# Reading the interface of a minibinder against a CdiA-CT RNase domain

The starting design is a 72-residue helical minibinder that rests its second and third helices, and the loop between them, against a bacterial CdiA-CT RNase A domain-containing protein from Actinomycetes. Every structure and binding outcome here is computed rather than measured.

Target sequence: MLAGKTPVLVHNSNCNLAQHEAAGGHAIARLVGKTDAELAARNIRYSSTFTDLAAAERATGGNLAANQGQVSQWLSGNGRRLVINGPMSAADGRVYERATQSILSPSGVTTVLQRNPSMPNGYHIVTSYPSP

Starting binder sequence: QHNFEFESEEQRKIFEKLAKMPRELFEKYGKDFEEFEKEMYEEAKHVYDHMSEEELIEYYRDYYRSVEEEFR

Co-folded model of the target and the binder:
């Protein structure tokens, strides 16, 4: 029986970060597959990375699903950007903390949306990152 | 005058730079900037710690263009 199973989506259409990057996002270029040296070199308070593109799409898609009511309400209004926060698997990313020079497990994911009528869902993802 | 809390003088300077452009835009079109500044600060709290100054400027540049388009 198919209880608890969703249909398999073709080409990762659940959360396609490459499509959002083409629309003006920066999540892939800055926040996927970075090494510890690359994280530390940014010299910012929290420098984070998803382990790979699949992890980024999983965490970001989960955040959108967990906040779908807030996203729908925002889309029916006139705001330009929305910041949403949600849980993610600790295995899908890591956060470098400059103050302690330590790698932390993420406590969640932060995703920023911008209204975009040219996108199928009416927005694109500006950025998405594991948060401490 | 506002009482936003910043972790450093550098963060304060960055926020003031980012806020100047939309304030000028709002004033040009006769719009009240104060509520927007509060919203901008609250949003910035979530991203300041995760972006360099150059990344923050780029992040807000696209937003400012959309505000200008809305006023035209």
């Amino acid at each position: 029986m198919l209880a608890g199973k969703t249909p398999v989506l073709v080409h990762n259409s659940n959360c396609n970060l490459a499509q959002h990057e083409a629309a003006g996002g920066h999540a892939i270029a800055r926040l996927v597959g970075k090494t510890d040296a690359e994280l530390a070199a940014r010299n910012i308070r929290y420098s984070s990375t998803f382990t790979d593109l699949a992890a980024a799409e999983r965490a970001t898609g989960g955040n959108l699903a967990a906040n779908q009511g807030q996203v729908s309400q925002w889309l029916s209004g006139n705001g330009r950007r929305l910041v949403i926060n949600g849980p993610m698997s600790a295995a899908d990313g890591r956060v470098y903390e400059r103050a302690t020079q330590s790698i932390l497990s993420p406590s969640g994911v932060t995703t920023v949306l911008q209204r975009n009528p040219s996108m199928p869902n009416g927005y694109h993802i500006v950025t998405s990152y594991p948060s401490p | 005058q506002h009482n936003f809390e910043f972790e450093s003088e550098e963060q304060r300077k960055i926020f003031e730079k980012l806020a100047k452009m939309p304030r000028e835009l709002f004033e040009k079109y006769g719009k009240d900037f104060e509520e927007f500044e509060k919203e901008m600060y609250e949003e910035a709290k979530h991203v300041y710690d995760h972006m360099s100054e150059e990344e923050l400027i780029e992040y807000y540049r696209d937003y400012y263009r959309s505000v200008e388009e809305e006023f035209r």

The target surface is rich in arginine. Binder E7 and D49 form salt bridges with target R45, binder E55 with R30 and R42, and binder E58 with R30. Binder H46, H50 and Y59 lie against the target's strands. Each candidate is made from, and compared with, the best design so far, called the reference.

## 1. Q1→V

Is the binder improved by Q1→V?

It appears not; predicted binding is about the same. Neither glutamine nor valine makes steady target contact from the binder's N-terminus. Elsewhere, binder V67 settles against target R80 and binder E7 loses its salt bridge to R45. The starting design remains the reference.

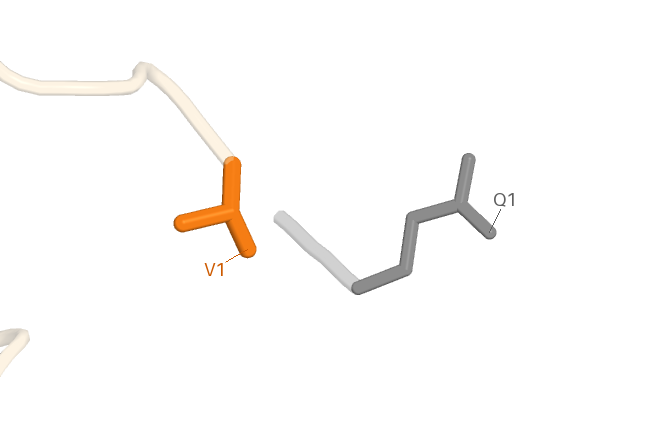
Q1→V, with the old binder overlaid on the new pose, the old side chain gray and the new orange; target residues, otherwise blue, are too distant to appear. These views use one predicted model apiece and draw its polar contacts as dashes; the discussion ignores those that don't recur across predictions.

## 2. E7→K and V47→W

Do E7→K and V47→W help or harm binding?

They harm it, by prediction. Lysine replaces the salt bridge to target R45 with a nearby like charge. Binder V47 only grazes target V112 and Y129, whereas tryptophan presses against these, V83 and T110. Repulsion or crowding could be responsible, and neither mutation is kept.

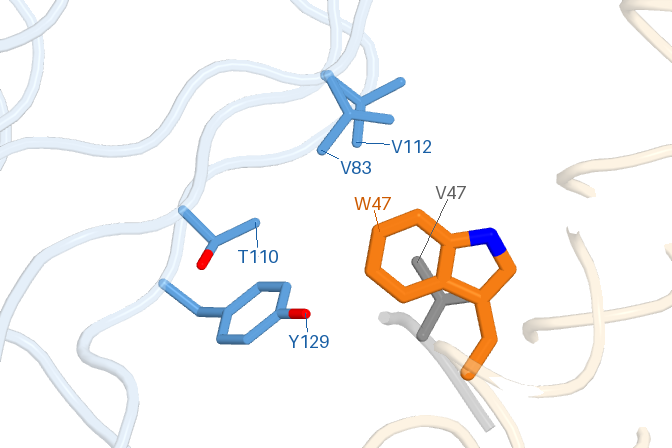
V47→W beside target V83, T110, V112 and Y129.

## 3. E7→D and D49→E

Could you tell me whether E7→D with D49→E improves affinity?

No, predicted affinity drops, so the reference stands. Both acids still pair with target R45, and binder position 49 keeps its packing and backbone hydrogen bond with target Y46. Side-chain length may matter, but the contacts do not explain the decline.

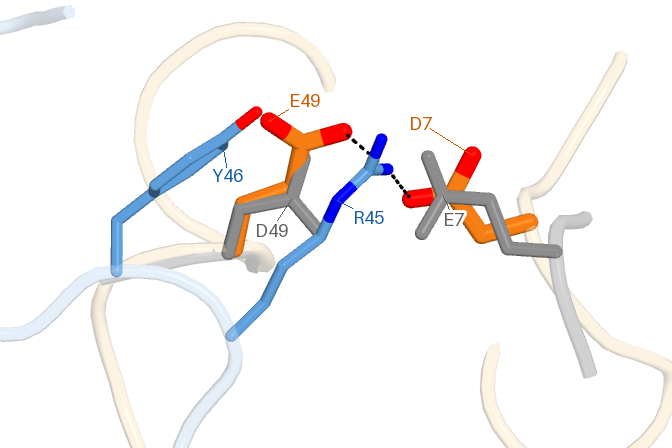
D49→E and E7→D with target R45 and Y46.

## 4. E58→Y

After E58→Y, does the binder hold the target more or less avidly?

Far less avidly, the prediction suggests. Binder E58 hydrogen-bonds to target H26 and pairs with R30. With tyrosine, the binder cannot be placed reliably, so its new contacts are unknown. Losing the charge or adding a bulky ring may disrupt this polar patch. E58 stays.

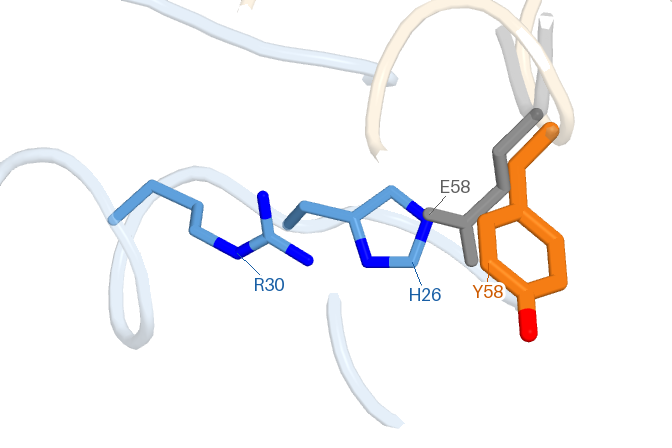
E58→Y with target H26 and R30.

## 5. H50→Q and Y63→E

Is a candidate with H50→Q and Y63→E worth synthesizing for tighter binding?

Probably not; computed binding looks unchanged. Glutamine keeps the histidine's packing against target Y46 and Y129, leaves S131, and hydrogen-bonds with R42, S48 and the P130 backbone. Binder position 63 trades contact with target R80 for a salt bridge to R81. The new polar bonds may only repay the cost of shedding water. The reference is retained.

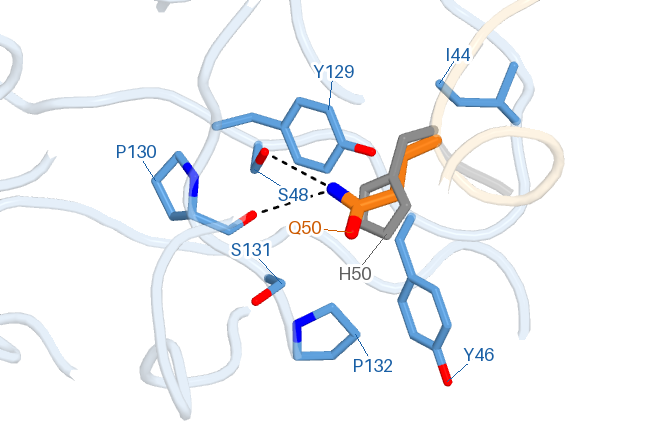
H50→Q among target Y46, S48, Y129, P130 and S131.

## 6. E55→S

Is the binder improved by E55→S?

It appears not; predicted binding worsens sharply. Binder E55 bridges to target R30 and R42, while the serine candidate has no dependable docked arrangement. A short, neutral side chain probably cannot engage those arginines. The mutation is discarded.

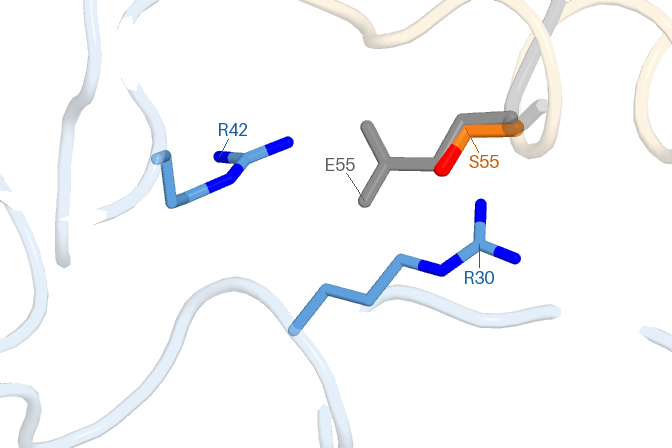
E55→S overlaid on the earlier design's pose, with target R30 and R42.

## 7. K31→Y and A44→F

Do K31→Y and A44→F help or harm binding?

They help greatly in the prediction, and this candidate becomes the reference. Neither position touches the target steadily, before or after. Elsewhere, binder F36 now meets target R80, and binder E39 meets G79 and the R80 backbone, while binder Y59 loses its hydrogen bond to R81 and contact with V112. The aromatic residues may reposition or stabilize helix 2, though neither can be credited alone.

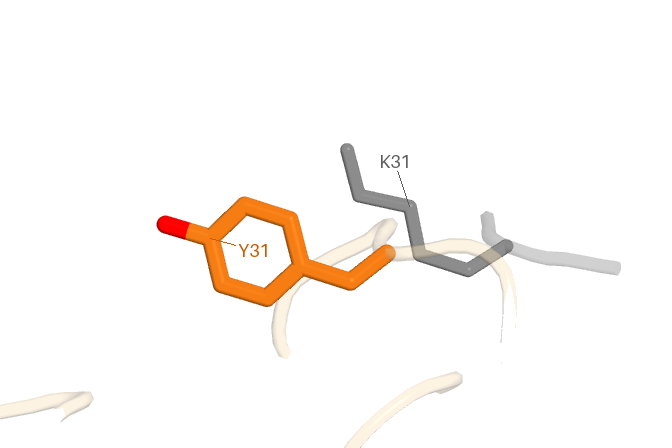
K31→Y, with no target residue near enough to draw.

## 8. F36→D and Y59→R

Would F36→D with Y59→R raise affinity?

No, modelled affinity falls steeply. Aspartate largely gives up the phenylalanine's contact with target R80. Binder Y59 lies against target V126 and T127, but arginine finds no steady partner, perhaps because this surface is already positive. The binder shifts and loses other contacts, including its E7 salt bridge to target R45. Both mutations are dropped.

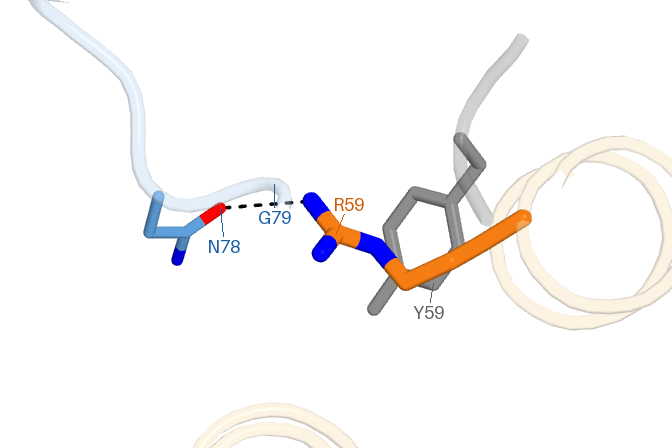
Y59→R near target N78 and G79, with the old binder overlaid on the new pose.

## 9. H46→I and E55→Q

After H46→I and E55→Q, is binding more or less avid?

Much less avid, by prediction, and the reference holds. Binder H46 rests on target V83 and has a backbone hydrogen bond with Y129, while binder E55 pairs with R42. The candidate yields no trustworthy pose. The earlier serine result casts suspicion on position 55, but β-branched isoleucine could also disturb helix 2.

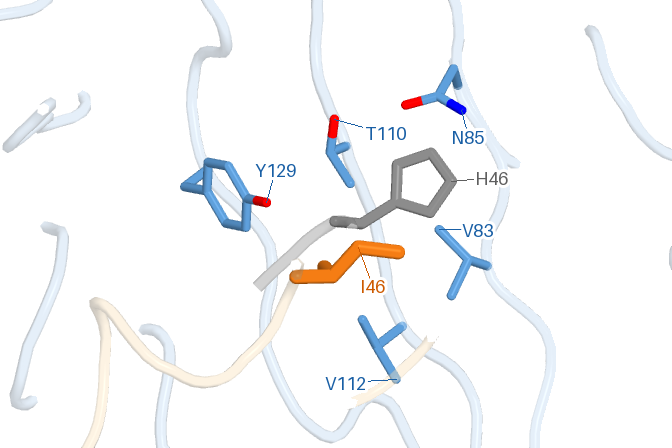
H46→I with target V83, N85, T110, V112 and Y129.

## 10. Q1→V

Is Q1→V worth making on the current reference if the goal is tighter binding?

Yes, likely so; predicted binding improves, and this becomes the reference. Position 1 still has no steady target contact, although binder D62 gains a hydrogen bond to target H26. The same mutation is neutral in the starting design, so its benefit seems to depend on context and has no direct explanation in the contacts.

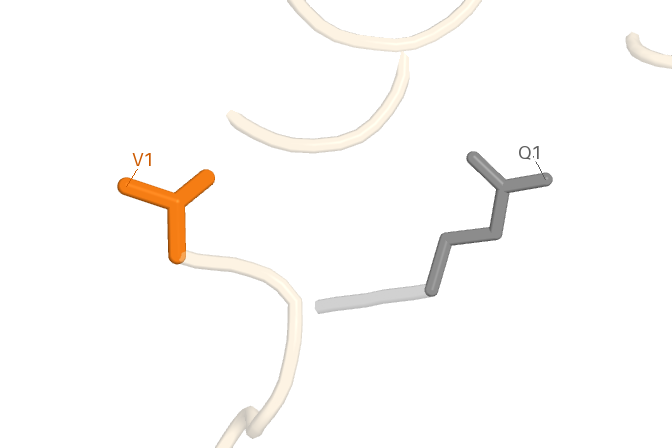
Q1→V, with the old binder overlaid on the new pose and no target residue within drawing range.

## 11. P22→F and D32→S

Is the binder improved by P22→F and D32→S?

It appears so; computed binding strengthens, and both mutations join the reference. Neither the old nor the new residues contact the target steadily, but binder H46 gains packing against target T110. Replacing a proline may steady helix 1, although the serine in the loop could equally contribute.

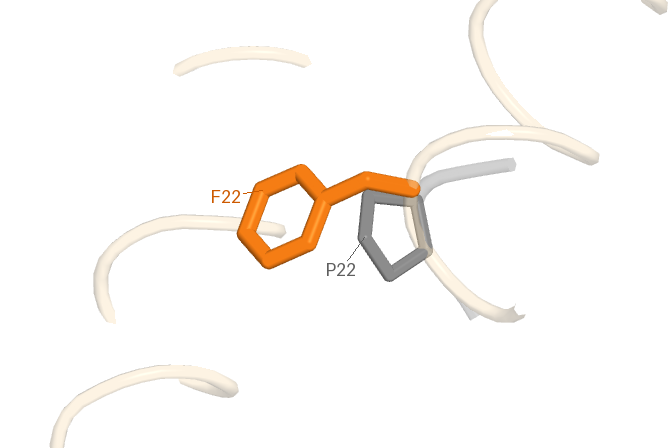
P22→F, with no target residue close enough to show.

## 12. E43→V and V67→W

Do E43→V and V67→W help or harm binding?

They are predicted to harm it, and are set aside. Binder E43 pairs with target R81 and lies along R81, V83 and V112; valine retains only V83. Tryptophan at 67 turns a glancing contact with target R80 into packing, while binder F36 loses its hold there. The new contacts may not make up for the glutamate's reach and charge.

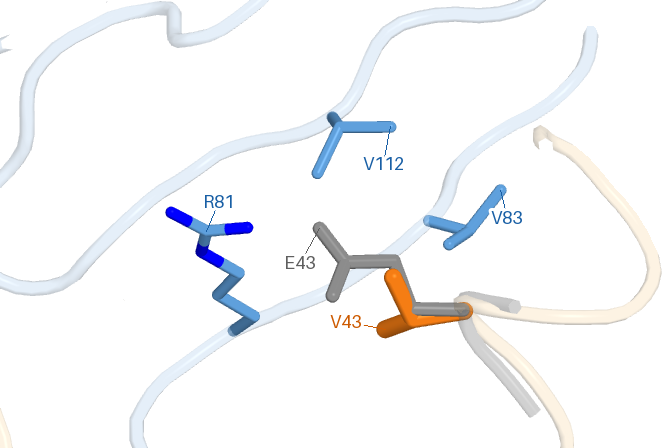
E43→V beside target R81, V83 and V112.

## 13. Y63→M and F71→D

Could you say whether Y63→M with F71→D improves affinity?

No, expected affinity drops a long way. Binder position 63 moves from target R81 and Q114 to R80 and R81. Binder F71 rests against R80, whereas aspartate makes no lasting contact despite its complementary charge. Binder E39 also lets go of G79 and R80, suggesting a loosened grip on this target loop. The reference is unchanged.

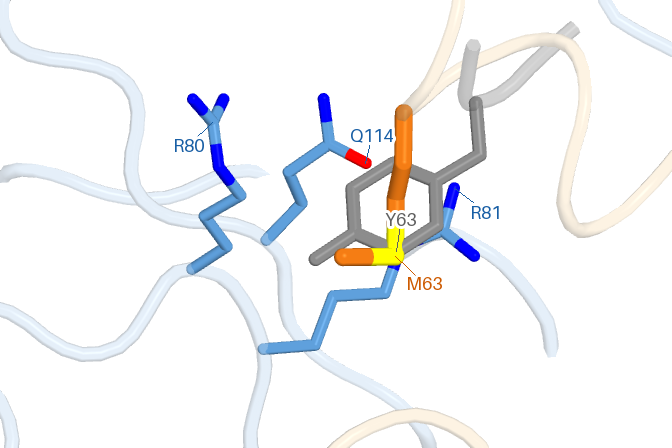
Y63→M with target R80, R81 and Q114.

## 14. F26→Y and F36→N

After F26→Y and F36→N, does the binder bind more or less avidly?

Apparently neither; predicted binding is similar, and the reference stays. Binder F26 only brushes target R80, but tyrosine hydrogen-bonds to it. Asparagine at 36 surrenders most of the packing on that arginine, while binder Y63 and V67 close in. These gains and losses may cancel.

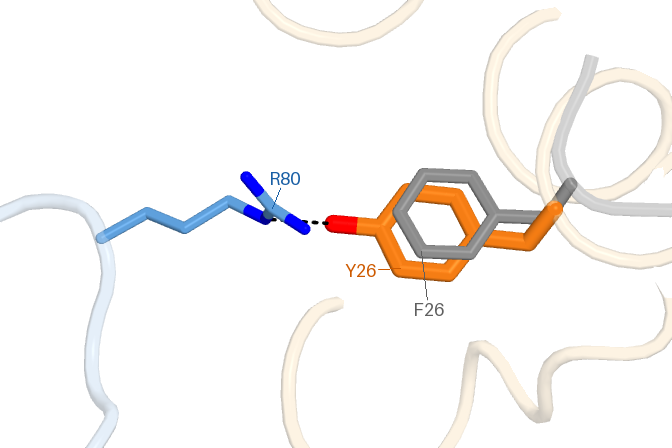
F26→Y beside target R80.

## 15. D49→R and Y63→A

Is a candidate with D49→R and Y63→A worth synthesizing for tighter binding?

No, it is predicted to bind worse and is not kept. Arginine preserves the backbone hydrogen bond to target Y46 but puts a positive charge beside R45, where aspartate forms a salt bridge. Alanine loses the tyrosine's contact with target Q114 and scarcely reaches R81. Repulsion and lost packing are both plausible causes.

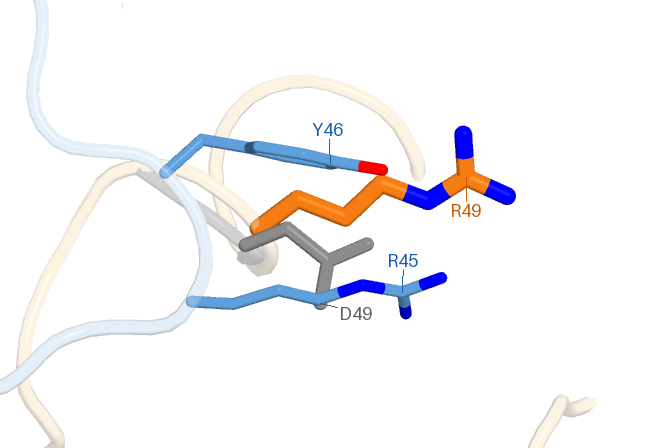
D49→R with target R45 and Y46.

## 16. D49→Y and E55→W

Is the binder improved by D49→Y and E55→W?

It appears not; modelled binding hardly changes, so the reference remains. The salt bridges to target R45 and R42 disappear. However, tyrosine still lies against R45 and keeps the backbone bond to Y46, while tryptophan packs against target R30 and L31. Aromatic packing may substitute for charge pairing, so neither acid looks indispensable.

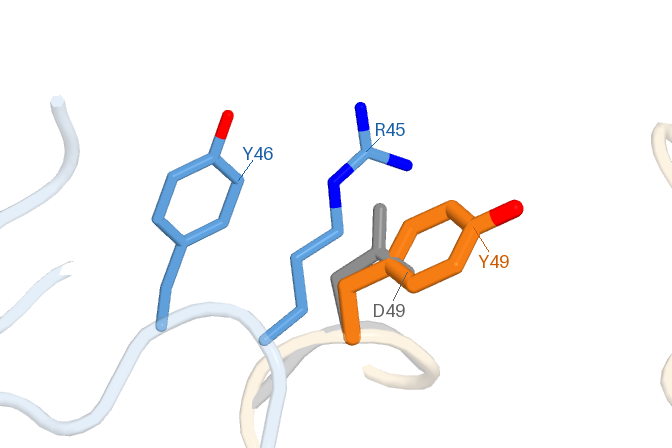
D49→Y with target R45 and Y46.

## 17. Y63→F

Does Y63→F help or harm binding?

Neither, really, according to the prediction. Phenylalanine keeps the contacts with target R81 and Q114 and adds R80, while binder D62 loses its hydrogen bond to target H26. The tyrosine hydroxyl seems to contribute little. The reference keeps Y63.

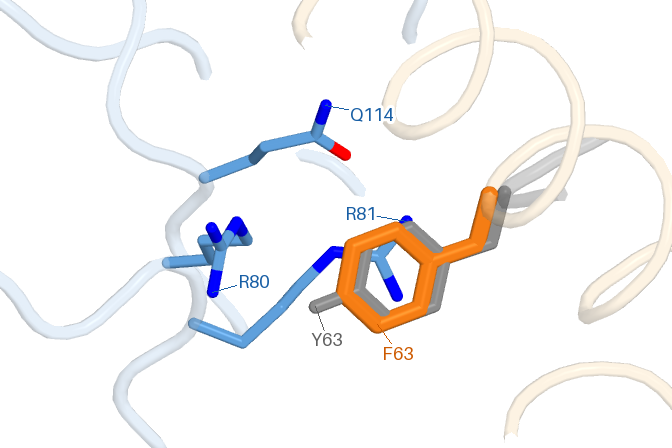
Y63→F among target R80, R81 and Q114.

## 18. F26→Q and V47→W

Would F26→Q with V47→W improve affinity?

No, predicted affinity falls greatly, and neither mutation is adopted. Glutamine loses the phenylalanine's faint contact with target R80. Tryptophan packs against target V83, V112 and Y129, where valine makes little contact, but binder F36 and E39 lose contacts with the target's G79–R80 loop. The large ring may lever helix 2 away, or glutamine may weaken the binder's own packing.

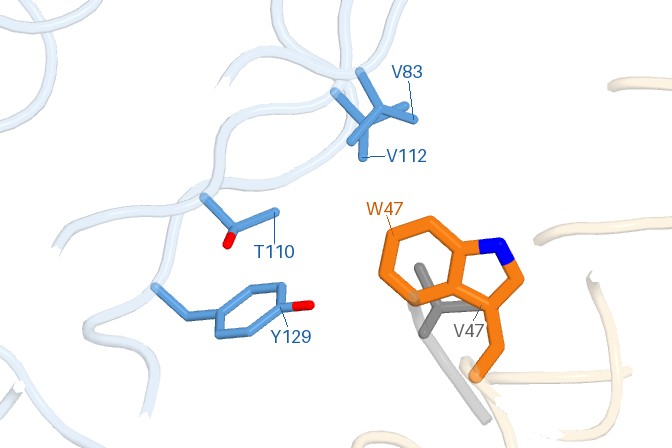
V47→W with target V83, T110, V112 and Y129.

## The resulting design

Candidate 11 is the best overall, with far better predicted binding than the start and a confidently modelled interface. It carries Q1→V, P22→F, K31→Y, D32→S and A44→F.

Final binder sequence: VHNFEFESEEQRKIFEKLAKMFRELFEKYGYSFEEFEKEMYEEFKHVYDHMSEEELIEYYRDYYRSVEEEFR

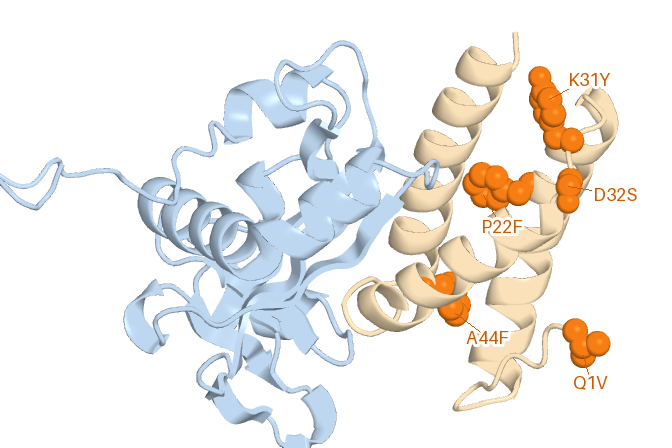
The final complex, with the target pale blue, the binder pale orange and side chains that differ from the start as orange spheres.

## What this target wants from a binder

The predictions favor acidic side chains facing the target's arginines: binder E7 and D49 at R45, E43 at R81, E55 at R42 and E70 at R80. Binder E39 hydrogen-bonds to the backbone of target R80 and R81, and binder D62 and S66 supply polar partners for H26 and Q114. Large aromatics at binder positions 49 and 55 are tolerated together, without predicted gain.

They also favor rings for packing: binder F36 and F71 against target R80, tyrosine or phenylalanine at 63 against R81 and Q114, and binder Y59 against H26, V126 and T127. Binder H46 covers target V83 and T110, and binder H50 covers Y46 and Y129. None of the retained mutations touches the target steadily, which suggests that the scaffold presenting these side chains deserves as much attention as the interface.

The predictions disfavor serine at binder position 55 and tyrosine at 58, each tested alone on the starting design. Paired mutations give less certain warnings: avoid positive charges near target R45 or at binder position 59, tryptophan at binder position 47, and short replacements for binder E43, Y63 or F71.